Side-chain replacements in a nanobody against HypB

The target is the hydrogenase maturation factor HypB from Gammaproteobacteria: MCNHCGCSSEKALLTAPGTDSQHHHLHFDAHSLQLQQSLLAGNEAIAEQNRQWLVNQNITCINLMGTPGAGKTQLLEATLADLAEGLPEVAVLEGDQQTLNDARRIQAMGGKALQINTGTGCHLDAEMIKAGLAALSPVAGSLVFIENVGNLVCPALFDLGEQRRVAMMAVTDGDDKPEKYPHLFSSCELVIINKADLLPYLEFDLTKVKQAISQLNPQAEIFLLSAKTGEGFVDWEHWLTTSKAVSQATASATHQPHG

The binder starts as this nanobody, numbered sequentially rather than by an antibody scheme: EVQLVESGGGVVQPGGSLRLSCAASGFTFSDYGMSWVRQAPGKGPEWVSYISRRGKLKRYADSVKGRFTISRDNSKNTLYLQMNSLRPEDTALYYCAKPRSSLSEEPPGLSSQGTLVTVSS

The predicted pose of the binder on its target:
């Protein structure tokens, strides 16, 4: 019985809620440093394939990364509930280790959703996203979110072919995350600080967080909001509308990857 | 000027029902999600419920789930809170809130009077 190679930790499953499950088993064998370096080179090539496909389809793909408790699914739920009817489709690829609950929440708001089960993995890679995009089949002109695994290190290391990167934290995470995880925050063009409704009950130095982010990435925008109560949410929705226009202009002019 | 006027409060017995209304003016009501907030005597404000601008997403505090229903009528610029199975701990001043578009902008303090709900036998 081969439970070790390809059956345990490296498999990703593709599942859409409310349909017959279709399991796409991805086998990863990270045996040596040379093998790992070969897999990273393969990842970058597939990420570029993903990027070209997304640009050619006029699809804006946004990679949403952050802490497990940042409220990424709650943000996406509220986003889908509010998005203008002018978008052809909004879809979500959910990176998750065990459950369909997040994908079902997205579907309840009218979004197309597919779960990528990472097993014990701490990240998504470009091959998983390629398979996810093929199964999701987003229409041309769509807005696609990647709800990444709740980790502040691994997800930031992998190019997936996405157009935009967003880092998400909550005030409940404390005010030291940009200093502790500089690669995540330096690689994202937007930082969302969620759960602003809890600020009156917490010691959270917003000035410190903003300064740390600005030192790491002077071009990053920073939104303070509550996906729960709607406070500050319009800034995020405006950014999304502007992002769609920017992606369309980028697809017309050049192939510029986001960081 | 943003104006929010709450009504529908009163005195009810435990297990009773009330329907609160919030009339909005001075802004495009349909562009904003809205919240109900309550403040019990001697306590700080407690968020009660949220409704998205199109009414598609509704959220509730755990203390009121299954008993309270938020709704809106965008054609009347009115927010509602249906409160069923009321308990003495629901006694509070209730007011509606327009979320700020950006929390980097400090709005004026809340100026609405709210509507008082008293649940007692």

All structures and binding effects described here are computed, and none has been tested by experiment.

The first mutant, P99K, is predicted to bind far less avidly than its parent, the starting design. Binder Pro99 rests against Gly230 and Glu231 in a target loop, whereas the lysine mutant yields no reliable model of the complex. A positive charge near a glutamate looks attractive, but this spot may need the compact, rigid proline ring. The parent is kept.

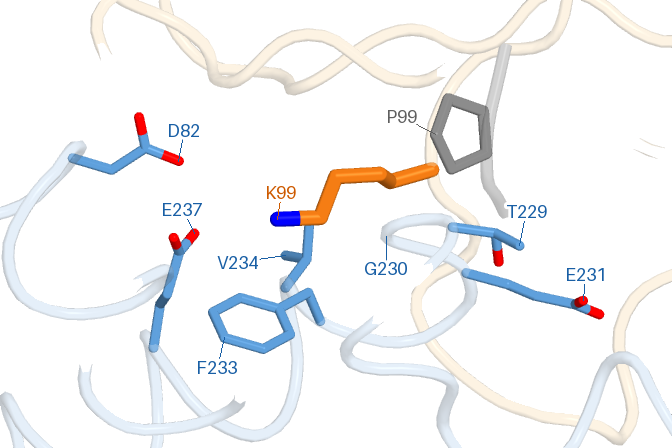
P99K is shown near target Gly230 and Glu231, with the old side chain in gray, the new one in orange and target residues in blue. Each close-up shows one of several predicted models, with close polar atoms joined by dashes; only those that persist from model to model count as bonds in the text.

With R54K, L103F and P108F together, predicted target engagement improves. Binder Phe103 keeps the leucine's contacts with target Leu224 and Glu231 and also reaches Ala196 and Leu225, suggesting that the ring fills a largely hydrophobic patch more completely. Binder position 54 trades a hydrogen bond to the backbone of target Ala81 for packing and a backbone hydrogen bond with Asp82, while binder position 108 has no lasting contact before or after. Binder Ser52 also gains a hydrogen bond to target Asp82. This comparison cannot divide the credit, and all three replacements pass into the new parent.

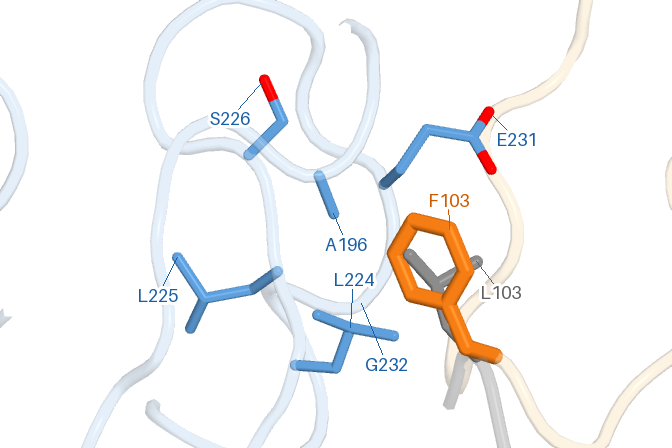
L103F is shown among target Ala196, Leu224, Leu225 and Glu231.

For K56R, the computed change in binding is essentially nil. Binder Lys56 lies against target Ala81 and Met109 and hydrogen-bonds to the Met109 backbone. Arginine adds a bond to the Ala81 backbone and shifts its packing from Met109 to target Asp82, apparently an even exchange. The parent keeps lysine.

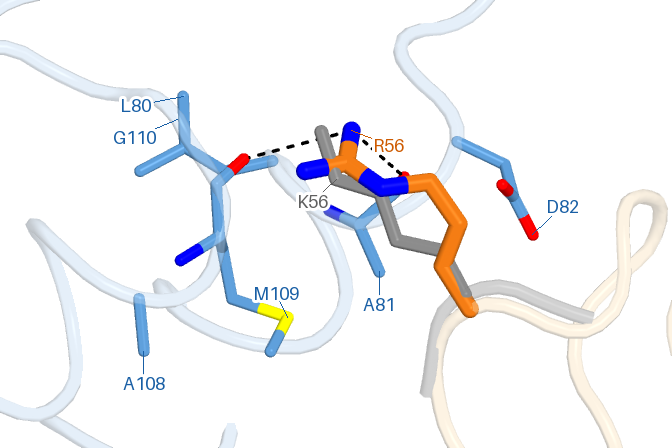
K56R is shown beside target Ala81, Asp82 and Met109.

Relative to the parent, the mutant carrying G55Y, P99E and S101D is expected to bind far worse. It has no dependable modeled position on the target. It removes binder Pro99 again and puts two carboxylates near target Glu231 and Asp235, so lost packing and charge repulsion are both plausible, as is crowding from the tyrosine. None of the three is retained.

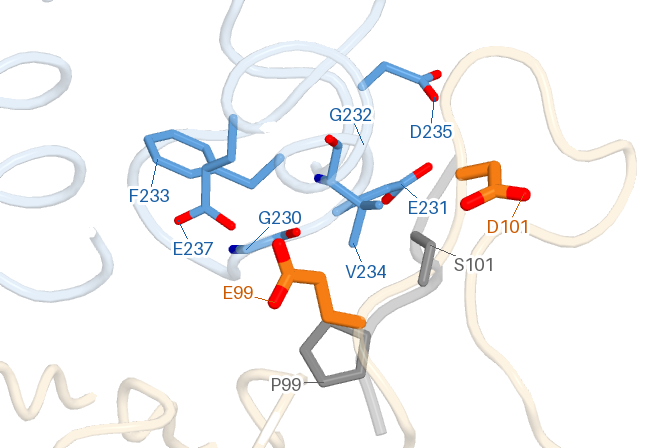
P99E and S101D are shown near target Gly230, Glu231, Val234 and Asp235.

Once L57V, P99N and F103W are introduced, the predicted interaction weakens sharply. No trustworthy complex emerges, so only the old contacts offer clues. Valine shortens a side chain that touches target Glu77, Ala78, Ala81 and Met109, and tryptophan may be too large for the patch around target Leu224. Losing binder Pro99 could also suffice, as with P99K. The parent stands.

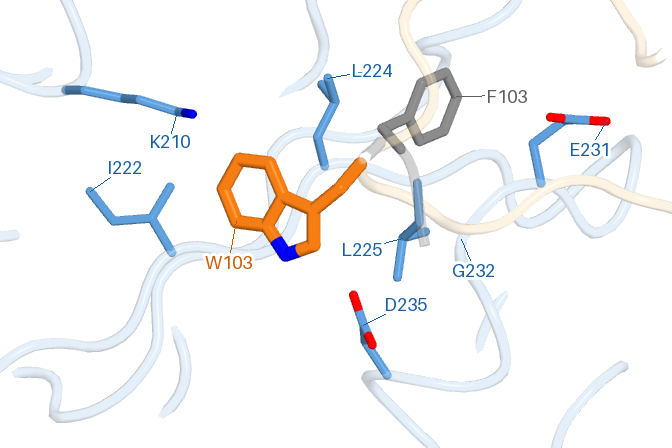
F103W, laid onto the parent's pose, is shown near target Leu224, Leu225 and Glu231.

The mutant combining Y50F and S101L is predicted to bind less avidly than the parent. Binder Phe50 still sits against target Thr229 and Gly230, and binder Leu101 makes firmer contact with target Val234 than the serine does. These contacts do not explain the loss, and both replacements are dropped.

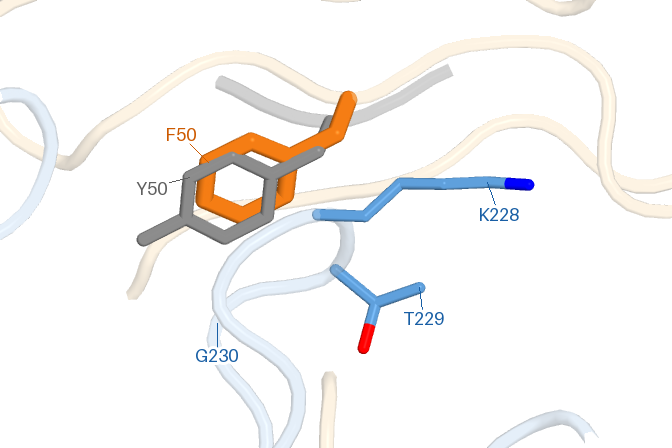
Y50F is shown beside target Lys228, Thr229 and Gly230.

The effect of K56R, R100K and E105P on modeled target engagement is a large reduction. Binder Arg100 packs against target Glu231 and forms a salt bridge with it, but lysine retains only the backbone-to-backbone hydrogen bond with target Gly232. Since K56R alone is neutral, suspicion falls on the lost guanidinium group, although proline at binder position 105 could distort the loop without touching the target. The parent is unchanged.

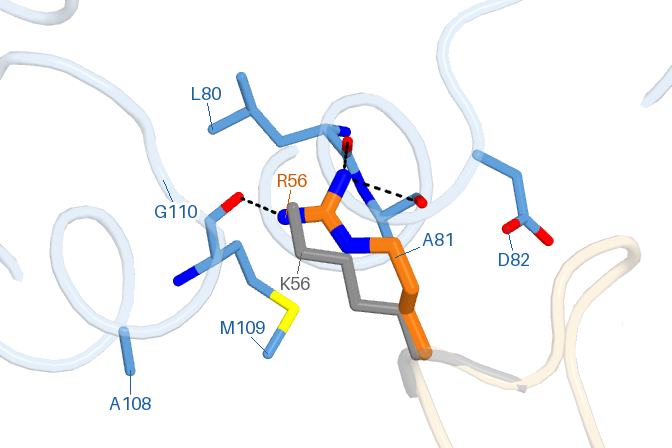
K56R is shown with target Leu80, Ala81 and Met109.

For R100N, the predicted change in binding is a decrease. Binder Asn100 still touches and hydrogen-bonds to target Glu231 and keeps the backbone bond with Gly232, but a neutral amide cannot form the salt bridge. Packing also disappears between binder Lys54 and target Asp82, and between binder Phe103 and target Glu231. The arginine seems to supply a charge pair and to steady other contacts, and it stays.

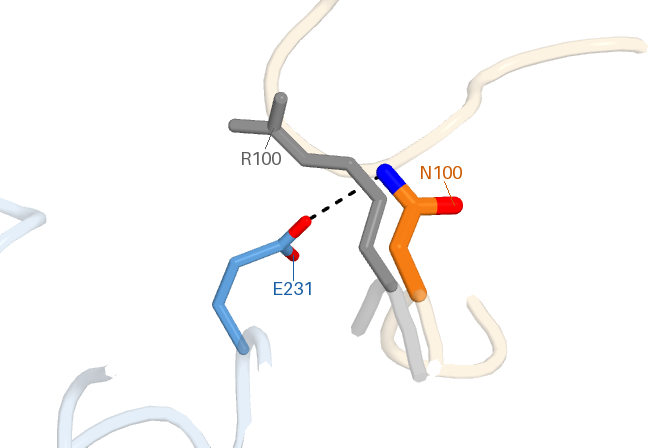
R100N is shown next to target Glu231.

Compared with the parent, the pair R53K and S102R is expected to bind better. Binder Ser102 has no stable partner in the parent, whereas Arg102 forms a salt bridge with Asp235 on a target helix. Binder Lys53 preserves the salt bridge to target Glu237 and the packing against Asp82, although some other contacts with Asp82 are lost. The added charge pair is a plausible source of the gain, but either replacement may contribute. This mutant becomes the parent.

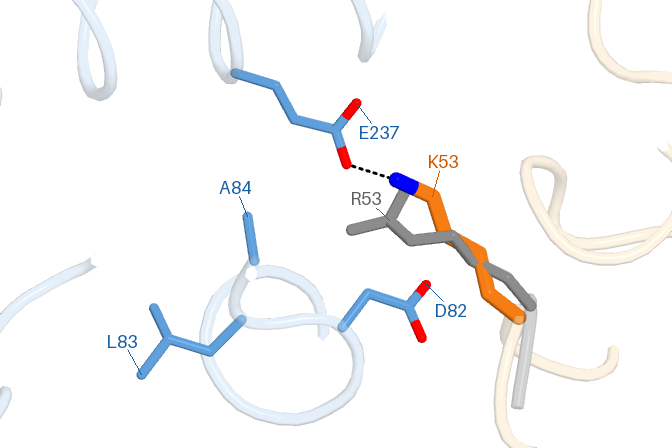
R53K is shown near target Asp82 and Glu237.

When L57P and P107L are introduced, the computed interaction becomes much weaker. In the parent, binder Leu57 covers target Glu77, Ala78, Ala81 and Met109, and binder Pro107 meets target Pro200. The mutant cannot be placed with any certainty. Adding one proline and removing another may reshape the backbone as well as disturb both contacts. Neither replacement is kept.

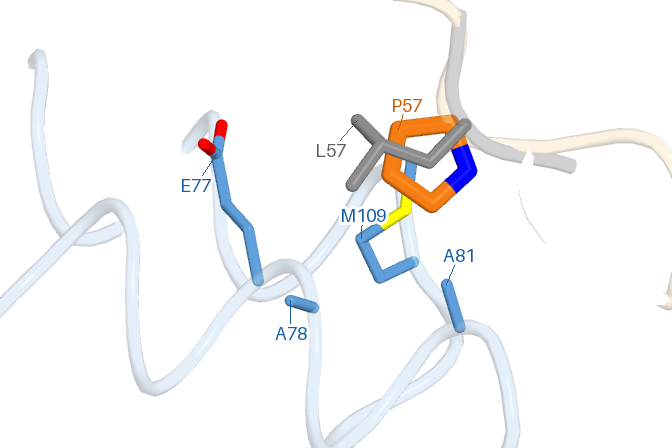
L57P, laid onto the parent's pose, is shown with target Glu77, Ala78, Ala81 and Met109.

The F103L mutant is predicted to bind less avidly than the parent. Leucine touches target Leu224, Glu231 and Gly232 but no longer reaches Ala196 or Leu225. Undoing one member of a group is a way to learn its worth, and this reversal supports the idea that the ring's wider hydrophobic coverage contributes to the earlier gain. Binder Phe103 remains.

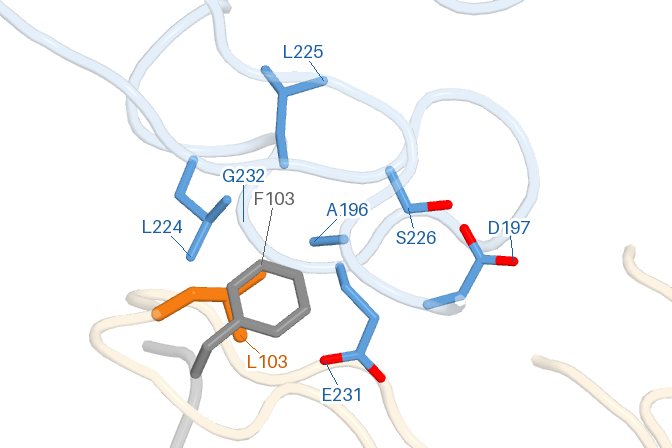
F103L is shown among target Ala196, Leu224, Leu225 and Gly232.

With S52G, F103Y and F108P, predicted target engagement falls steeply. No credible bound arrangement is found. Binder Ser52 and Phe108 only graze the target in the parent, so one candidate cause is the tyrosine hydroxyl, which may fit poorly in the patch that binder Phe103 occupies. The glycine and proline could equally alter loop shape. All three are discarded.

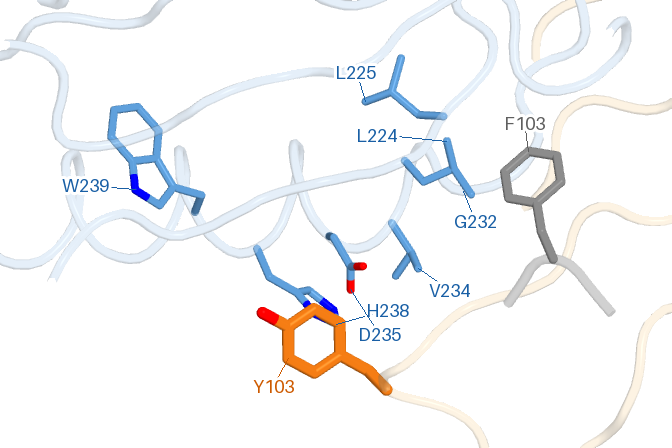
F103Y, laid onto the parent's pose, is shown near target Leu224, Leu225 and Asp235.

For F103L with F108P, the modeled change in binding is a decrease. Leucine again gives up target Ala196 and Leu225, and binder position 108 loses its faint touch on target Glu231. Binder Pro99 and Pro107 lose contact with target Glu231 and Pro200 respectively, and new hydrogen bonds elsewhere apparently fail to compensate. The result resembles F103L alone, so it reveals no clear role for binder Phe108. The parent is retained.

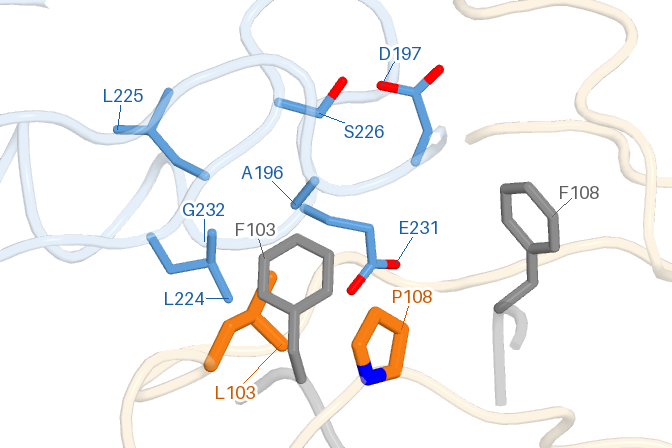
F103L and F108P are shown with target Ala196, Leu224, Leu225 and Glu231.

Relative to the parent, the combination of K53R, F103L and F108P is expected to bind far worse. Binder Leu103 again misses target Ala196 and Leu225, while binder Arg53 adds a salt bridge to target Asp82 and a hydrogen bond to its backbone. Only K53R separates this mutant from the previous one, so the larger loss suggests that lysine is preferable in this background. The contacts do not show why, a reminder that extra polar bonds need not improve a design. The parent stays.

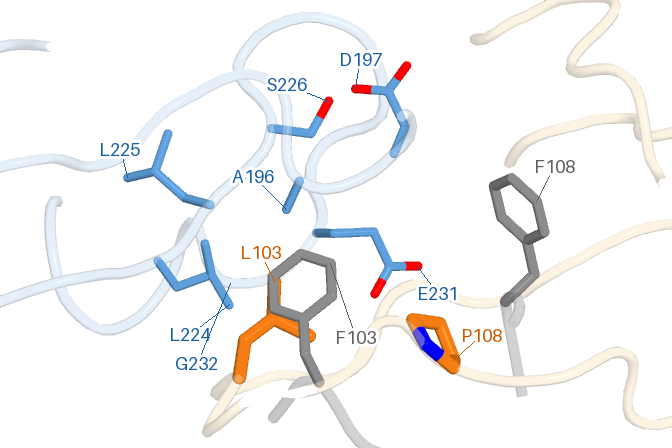
F103L and F108P are shown near target Leu224, Leu225, Glu231 and Gly232.

Once S35N is introduced, the predicted interaction strengthens greatly. Binder Ser35 scarcely reaches target Thr229, but the longer asparagine packs against it and hydrogen-bonds to its backbone. The amide appears to span a gap to the target loop, outweighing the lost contact between binder Tyr50 and target Gly230. The replacement is carried forward.

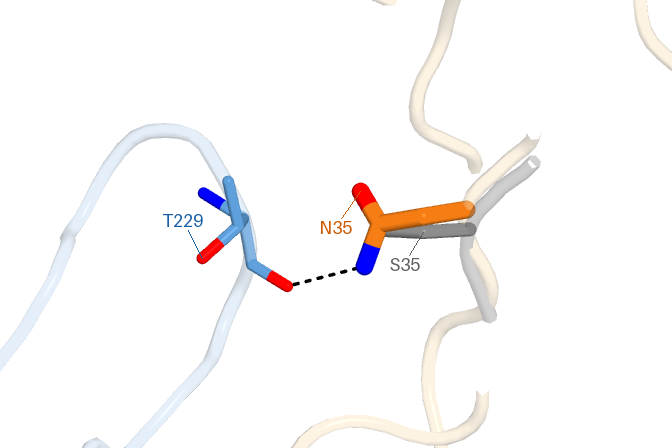
S35N is shown beside target Thr229.

The best design overall carries S35N, R53K, R54K, S102R, L103F and P108F, and is predicted to bind far better than the starting nanobody, with a confidently modeled interface. Its sequence is: EVQLVESGGGVVQPGGSLRLSCAASGFTFSDYGMNWVRQAPGKGPEWVSYISKKGKLKRYADSVKGRFTISRDNSKNTLYLQMNSLRPEDTALYYCAKPRSRFSEEPFGLSSQGTLVTVSS

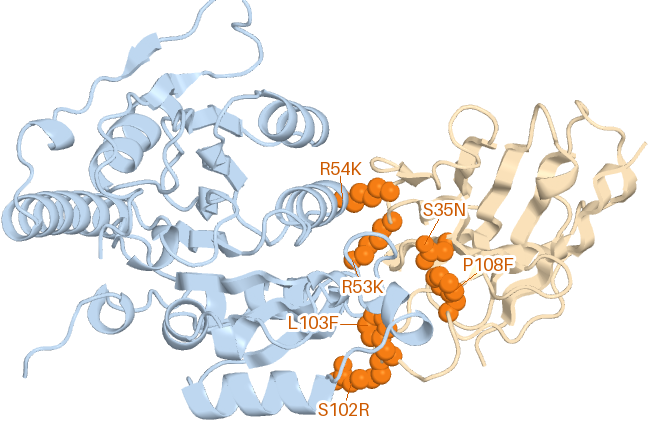
The final complex is shown with the target in pale blue, the binder in pale orange and the side chains that differ from the start as orange spheres.

The predictions favor a binder that fits closely around the target loop from Lys228 to Gly232. On the binder, this means an amide at position 35 to reach the target backbone, a compact proline at 99, and aromatic Trp47 and Tyr50 alongside. Phenylalanine is preferred to leucine at binder position 103, where it covers target Ala196, Leu224 and Leu225, while binder Leu57 supplies nonpolar packing on the target helix around Ala78 and Ala81.

They also favor positive side chains facing the target's acids: binder Lys53, Arg59, Arg100 and Arg102 pair with target Glu237, Glu77, Glu231 and Asp235 respectively. Lysine and arginine are not always interchangeable, since either serves at binder position 56, but lysine appears better at 53 and arginine at 100.

The changes to avoid most clearly are replacing binder Pro99, neutralizing Arg100 and shrinking Phe103. Acidic residues near target Glu231 and Asp235, larger rings at binder position 103 and proline at binder position 57 also look unfavorable, although that evidence comes only from mutants with several replacements.